User: The target is a histidine kinase/HSP90-like ATPase domain-containing protein from Streptosporangiaceae.

Target sequence: MTGILLSLEFDQNAITHVRHLVQRAAHAAGLIGAALEDYVLAVHEAVTNAVKYGLGPRSIAIWEESGQFCCEVRDSGPGIPYHTLISDELAEHTPLGGRGLWLMRRLTHTTIQTSSTGTTVRLAAPLP

Starting nanobody, numbered sequentially along the chain: DVQLVESGGGLVQAGGSLGLSCAASGTFEDILGMGWYRQAPGKQREMVATSFDPDFPLYADSAKGRFTISRDNAKNTVYLQMNSLKPEDTAVYYCNYFLKMRGRGLSPYWGQGTQVTVSS

Reply: Every structure and binding outcome here comes from computation rather than experiment.

User: Would F56I/L58I/P108Q be considered an affinity-maturing change?

Reply: No, it erodes predicted affinity, so the starting design stays the incumbent. The binder trades an aromatic ring and a leucine in CDR2 for isoleucines, and a rigid CDR3 proline for polar glutamine. Neither design has a reliable placement on the target, so contacts cannot explain the drop.

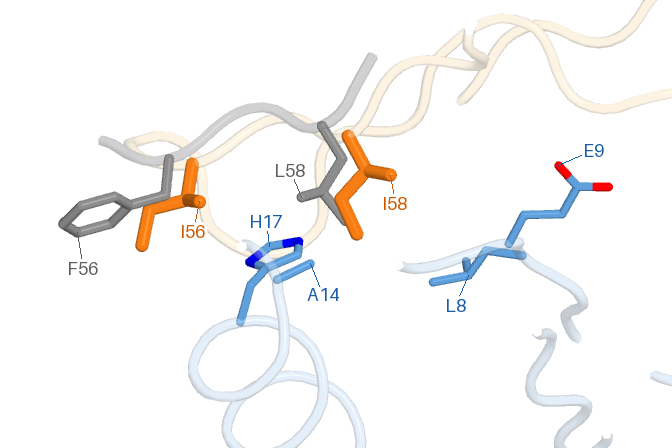
Binder mutations F56I and L58I with target Leu8, Glu9, Ala14 and His17, showing old side chains in gray, new ones in orange and target residues in blue. Dashes in these pictures mark polar contacts in a single prediction; a bond that most other predictions lack is treated as absent in the text.

User: How would I31R/L32I/F52E change the binder's engagement with the target?

Reply: It weakens modelled engagement. Binder Ile31 in CDR1 and Phe52 in CDR2 both go from hydrophobic to charged, while Leu32 branches differently as isoleucine. Burying charges can be costly, but with the docking still uncertain that is only a possibility.

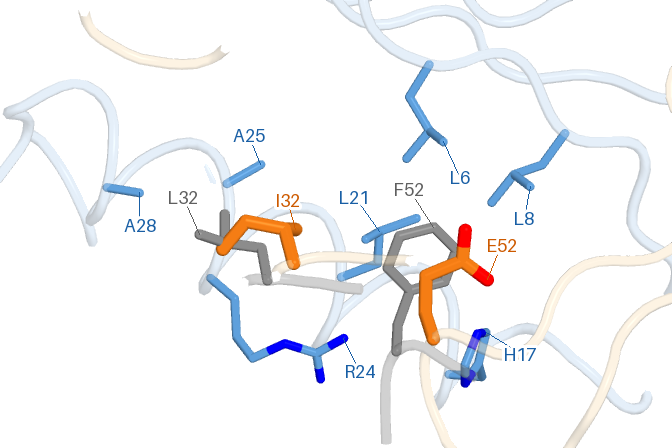
L32I and F52E with target Leu6, Leu8, His17, Leu21, Arg24, Ala25 and Ala28.

User: What happens to binding if we go with F56I/L58M/L106N?

Reply: Predicted binding gets weaker. The binder's CDR2 loses a ring and gains a flexible methionine, and Leu106 in CDR3 becomes polar. Both variants containing F56I fall behind, but neither isolates it or offers dependable contacts.

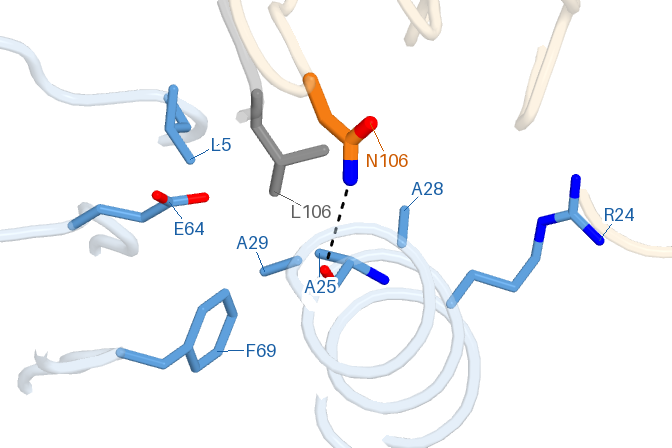
L106N with target Leu5, Arg24, Ala25, Ala28, Ala29, Glu64 and Phe69.

User: Claim: the N96D/F98N/L106H variant is a better binder than the incumbent. Agree or disagree?

Reply: Disagree; it is predicted to bind worse. The binder's CDR3 gains a negative charge and exchanges two hydrophobic side chains for polar ones. Less nonpolar surface to bury might matter, though the binding mode remains unresolved.

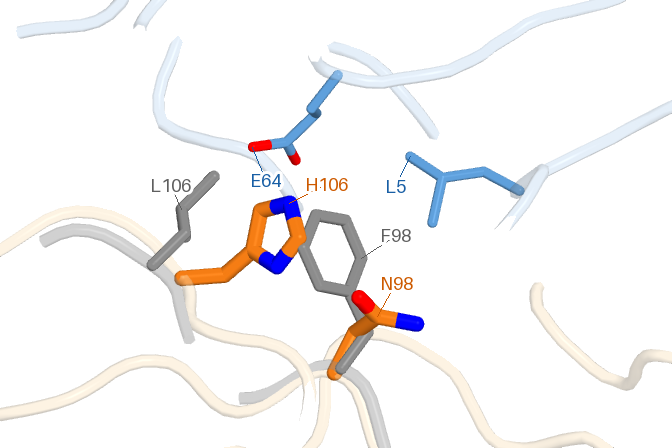
F98N and L106H with target Leu5 and Glu64, the old binder laid onto the new pose.

User: Could you help me understand the effect of F98M on how well the binder recognises the target?

Reply: Predicted recognition looks essentially the same, so the incumbent stays. Methionine keeps this CDR3 position large and hydrophobic without the ring. Since neither version docks convincingly, the tie says little about what a formed interface needs there.

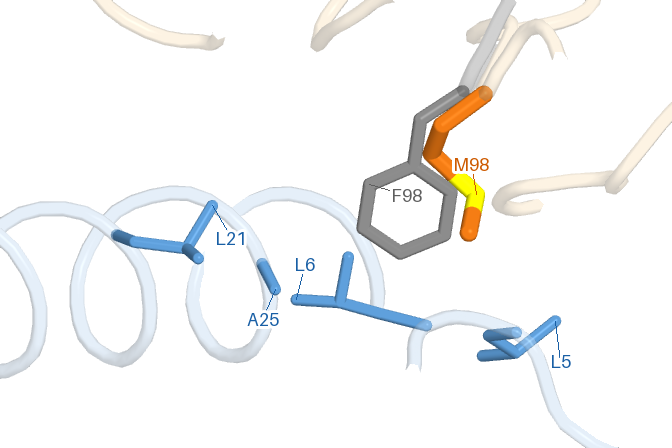
F98M with target Leu5, Leu6, Leu21 and Ala25.

User: I only have budget for variants that improve binding. Does T50S/L58I/L106G qualify?

Reply: It doesn't; computed binding goes down. In the binder's CDR2, Thr50 sheds a methyl group and Leu58 changes shape, while glycine removes the side chain at 106 and may loosen CDR3. There are no trustworthy contacts to show which matters.

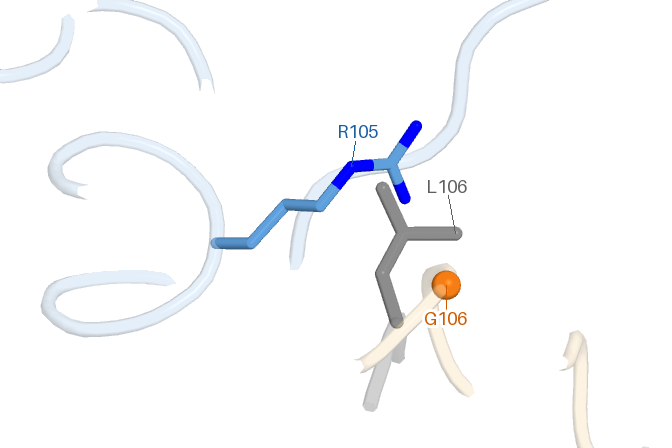
L106G with target Arg105, the old binder laid onto the new pose.

User: Would F56M/F98Y/L106V count as affinity maturation?

Reply: No, predicted affinity falls. These are fairly conservative binder mutations: a ring becomes a flexible chain, another ring gains a hydroxyl, and a leucine shortens. The complex is still too uncertain to reveal a cause.

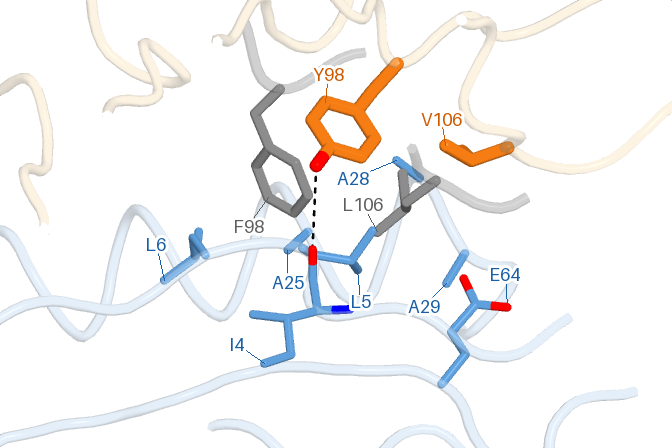
F98Y and L106V with target Ile4, Leu5, Leu6, Ala25, Ala28, Ala29 and Glu64.

User: How would F52Q change engagement?

Reply: It weakens engagement in the model. This step isolates binder Phe52, replacing its ring with a polar amide. Together with the earlier variant carrying glutamate there, it suggests that the position prefers a hydrophobic side chain, although no reliable pose identifies a partner.

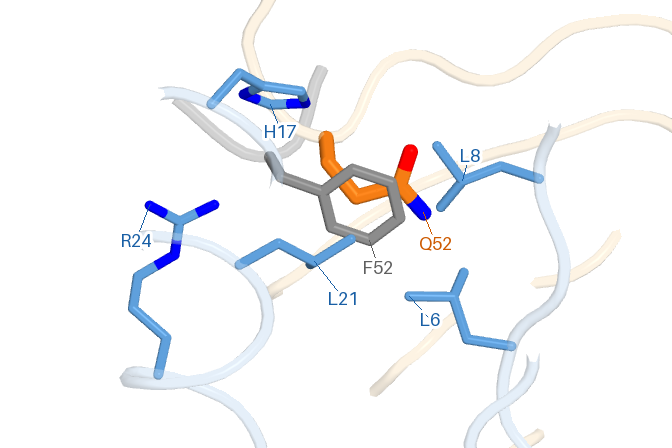
F52Q with target Leu6, Leu8, His17, Leu21 and Arg24.

User: What happens to binding with L32M/D53S/F56K?

Reply: It is predicted to weaken. The binder's CDR1 leucine becomes more flexible, and CDR2 loses a negative charge while gaining a positive one in place of a ring. Without a settled orientation, I cannot separate charge effects from shape effects.

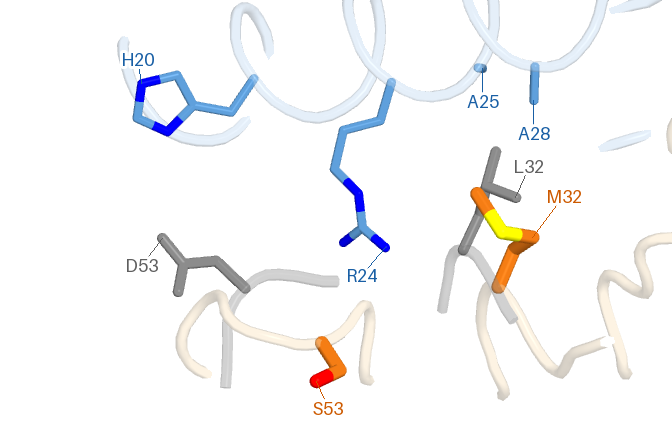
L32M and D53S with target His20, Arg24, Ala25 and Ala28.

User: Claim: L58P/L106M/P108L binds better than the incumbent. Agree or disagree?

Reply: Disagree; the prediction is worse binding, and the starting design remains the incumbent. Adding a proline to the binder's CDR2 and removing one from CDR3 could reshape both loops, alongside the milder swap at 106. Again, no credible contacts account for the result.

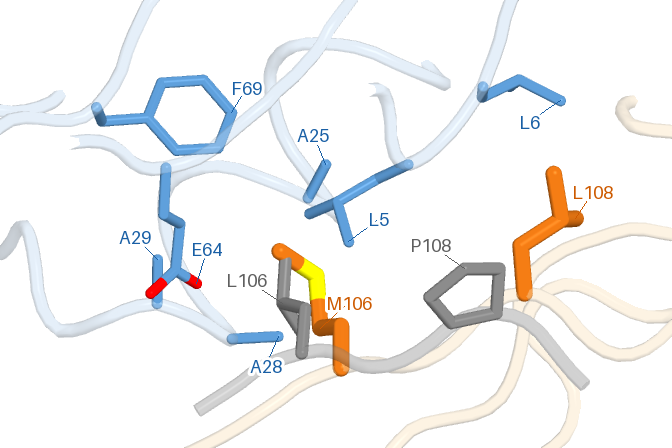
L106M and P108L with target Leu5, Leu6, Ala25, Ala28, Ala29, Glu64 and Phe69.

User: How does S107A affect recognition of the target?

Reply: Predicted recognition improves greatly, and this variant becomes the incumbent. The binder now takes up a defined position on the target, yet Ala107 in CDR3 makes no persistent contact with it, so contacts don't explain the gain. Removing the serine hydroxyl may favor a loop shape that presents the neighboring residues better.

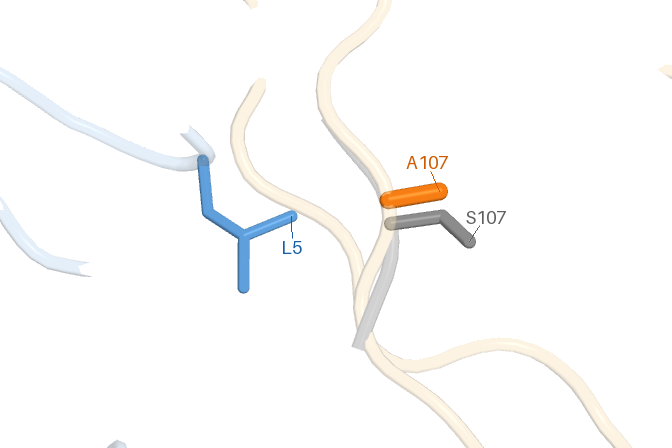
S107A with target Leu5.

User: If I keep only variants that improve binding, does A107L qualify?

Reply: It doesn't; predicted binding drops sharply, and Ala107 stays. The alanine has no lasting target contact, and with leucine the whole placement becomes uncertain. Since alanine beats both serine and leucine, I infer that this binder position suits something both small and nonpolar.

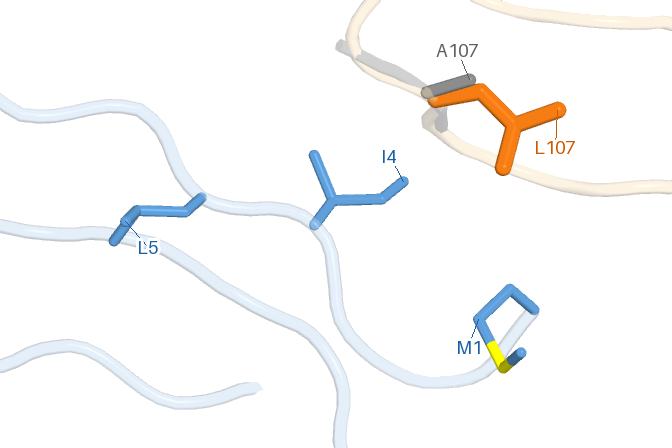
A107L with target Met1, Ile4 and Leu5.

User: Would L32F be considered affinity-maturing?

Reply: No, it erodes predicted affinity, so Leu32 is retained. That CDR1 leucine only grazes Arg24, Ala25 and Ala28 on the target's helix. Phenylalanine presses against target Leu21, Arg24 and Ala25 and adds a backbone hydrogen bond to Arg24.

Elsewhere, however, binder Asp53 loses its hydrogen bond to target His17, binder Phe56 loses its packing against target Asn13, and binder Phe98 its packing against target Ala25. The larger ring seems to gain local contact by shifting the rest of the interface.

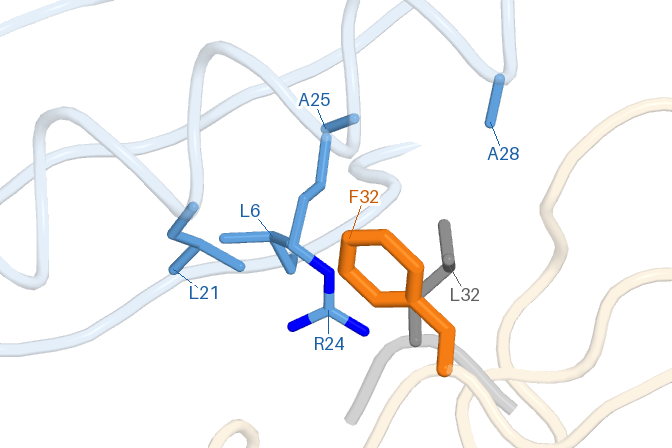
L32F with target Leu6, Leu21, Arg24, Ala25 and Ala28.

User: How would G33A change engagement?

Reply: It strengthens modelled engagement by a large margin and joins S107A in the new incumbent. Binder Gly33 in CDR1 has no consistent target contact, whereas alanine's methyl group rests against Leu6 on a target strand.

Other contacts appear too. Binder Asp30 forms a salt bridge with target Arg24, binder Leu32 settles against target Ala25, and binder Phe52 reaches target Val18. The methyl probably fills a small hydrophobic gap, and replacing glycine may also steady the loop.

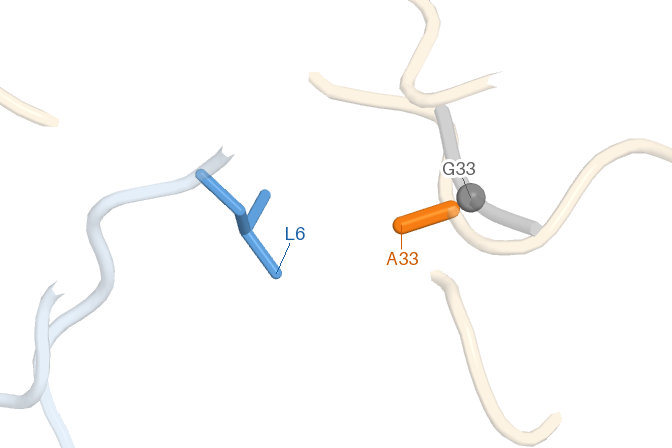
G33A with target Leu6.

User: What happens to binding if we go with L32Y/L106Y/P108M?

Reply: Predicted binding gets much weaker, and the incumbent holds. There, binder Leu32 lies against target Arg24 and Ala25, binder Leu106 nestles among target Leu5, Ala25 and Ala28, and binder Pro108 meets target Leu5. With all three enlarged, no reliable arrangement survives. Crowding against the alanine-rich helix face is plausible and would fit L32F, but no single mutation can be blamed.

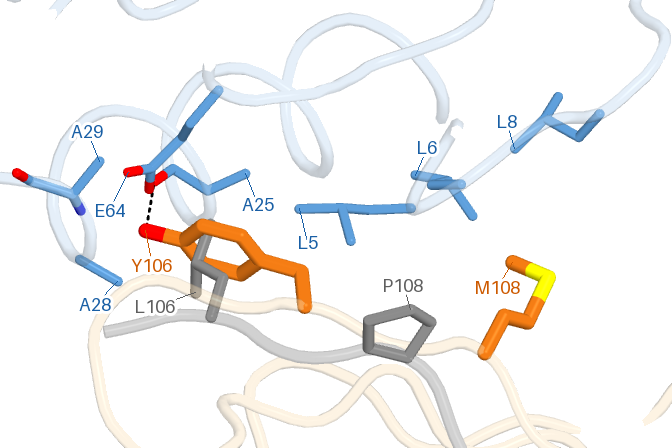
L106Y and P108M with target Leu5, Leu6, Leu8, Ala25, Ala28, Ala29 and Glu64.

User: Claim: F56H/F98G/P108G is a better binder than the incumbent. Agree or disagree?

Reply: Disagree; it is expected to bind far worse. Binder Phe56 covers target Asn13, Ala14 and His17, while histidine keeps only His17. Binder Phe98 sits against target Leu5, Leu6 and Ala25, while glycine merely brushes the two leucines. Glycine at 108 likewise keeps only a faint touch on target Leu5.

The salt bridge from binder Asp30 to target Arg24 disappears, as does the contact between binder Phe52 and target Val18. Binder Leu106 gains a backbone hydrogen bond to target Glu64, but that apparently cannot offset the combined loss of hydrophobic packing.

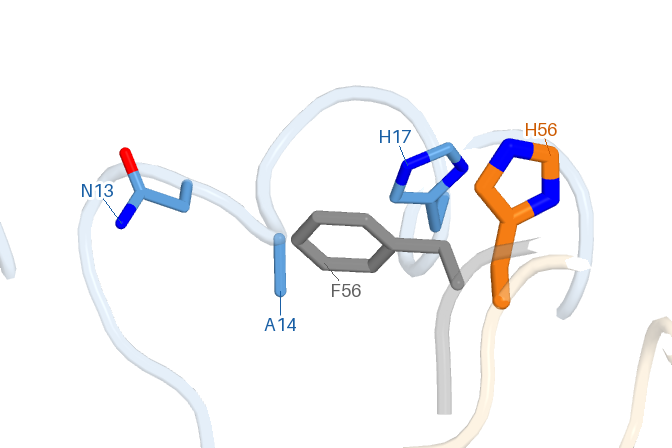
F56H with target Asn13, Ala14 and His17.

User: What does L32N do to recognition?

Reply: Recognition suffers badly in the prediction, so the incumbent is unchanged. Binder Leu32 leans on target Arg24 and Ala25, and with asparagine the model no longer places the binder with confidence. The two side chains are broadly similar in shape, so polarity is the likely problem. Read alongside L32F, this suggests that the position needs a hydrophobic residue of moderate size.

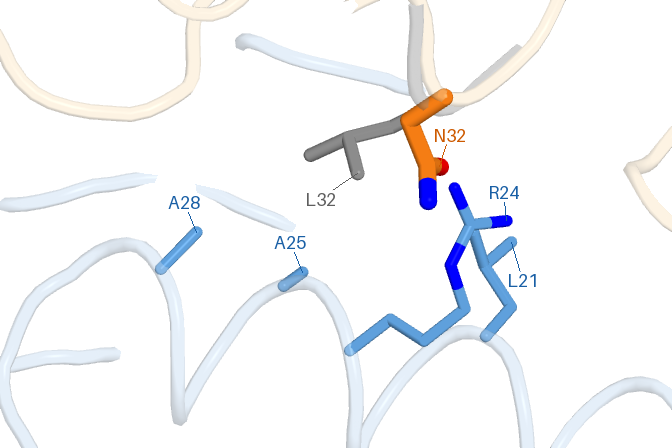
L32N with target Leu21, Arg24, Ala25 and Ala28, the variant laid onto the earlier design's pose.

User: My budget covers only variants that improve binding. Does L58V/K100I/P108A qualify?

Reply: It qualifies; predicted binding goes up, and all three mutations enter the incumbent. In CDR2, binder Leu58 contacts target Leu8, whereas the shorter valine only skims target Glu9 and Ala14. In CDR3, Ile100 keeps the lysine's contact with target Ala28 without its charge, and Ala108 keeps the proline's contact with target Leu5.

Binder Thr50 now lies against target Leu8, and binder Asp53 both touches and hydrogen-bonds to target His20, although binder Ile31 loses a backbone hydrogen bond to target Arg24. Valine may let CDR2 reseat, and isoleucine may suit the nonpolar alanine, but the gain belongs to the three together.

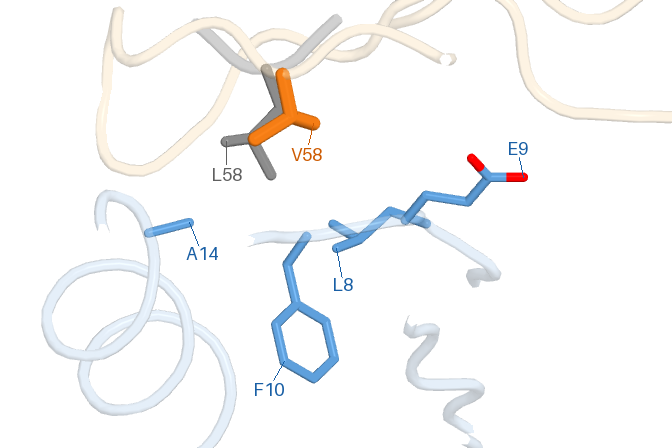
L58V with target Leu8, Glu9, Phe10 and Ala14.

User: Which design comes out best overall?

Reply: The one carrying G33A/L58V/K100I/S107A/P108A. It is predicted to bind far better than the start, with a confidently modelled interface.

Its sequence: DVQLVESGGGLVQAGGSLGLSCAASGTFEDILAMGWYRQAPGKQREMVATSFDPDFPVYADSAKGRFTISRDNAKNTVYLQMNSLKPEDTAVYYCNYFLIMRGRGLAAYWGQGTQVTVSS

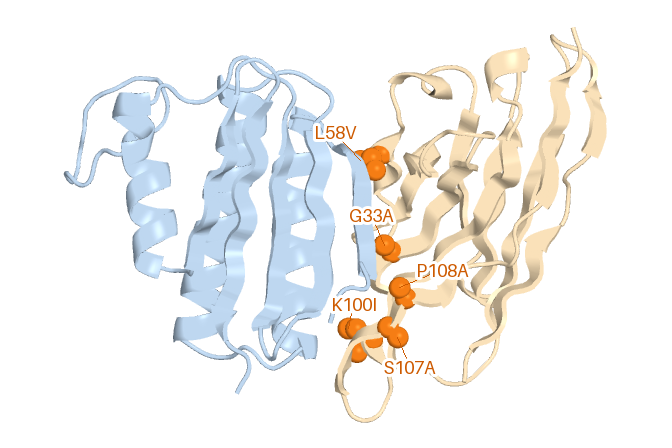
The whole final complex, with the target in pale blue, the binder in pale orange and side chains that differ from the start as orange spheres.

User: What does this target want from a binder?

Reply: The predictions favor hydrophobic coverage of the target's strand from Leu5 to Leu8 and the neighboring helix. Two binder rings span both: Phe52 meets target Leu8, His17, Val18 and Leu21, while Phe98 meets target Leu5, Leu6, Leu21, Ala25 and Ile62. Binder Phe56 covers the helix around Asn13, Ala14 and His17. Medium aliphatic side chains at binder positions 32, 100 and 106 suit the stretch from target Arg24 to Ala28.

Polar contacts surround this core. Binder Asp30 pairs with target Arg24, and binder Asp53 hydrogen-bonds to target His17 and His20. From the binder's framework, Tyr37 hydrogen-bonds to the backbone of target Ser7, Lys64 pairs with target Asp11, and Met47 adds packing against target Leu8 and Glu9. None of these binder residues is tested alone.

The clearest predicted gains come from alanine at binder positions 33 and 107, the first touching target Leu6 and the second apparently acting indirectly. The predictions argue against bulk at 107, aromatic or polar residues at 32, a polar residue at 52, and stripping back 56, 98 and 108 together.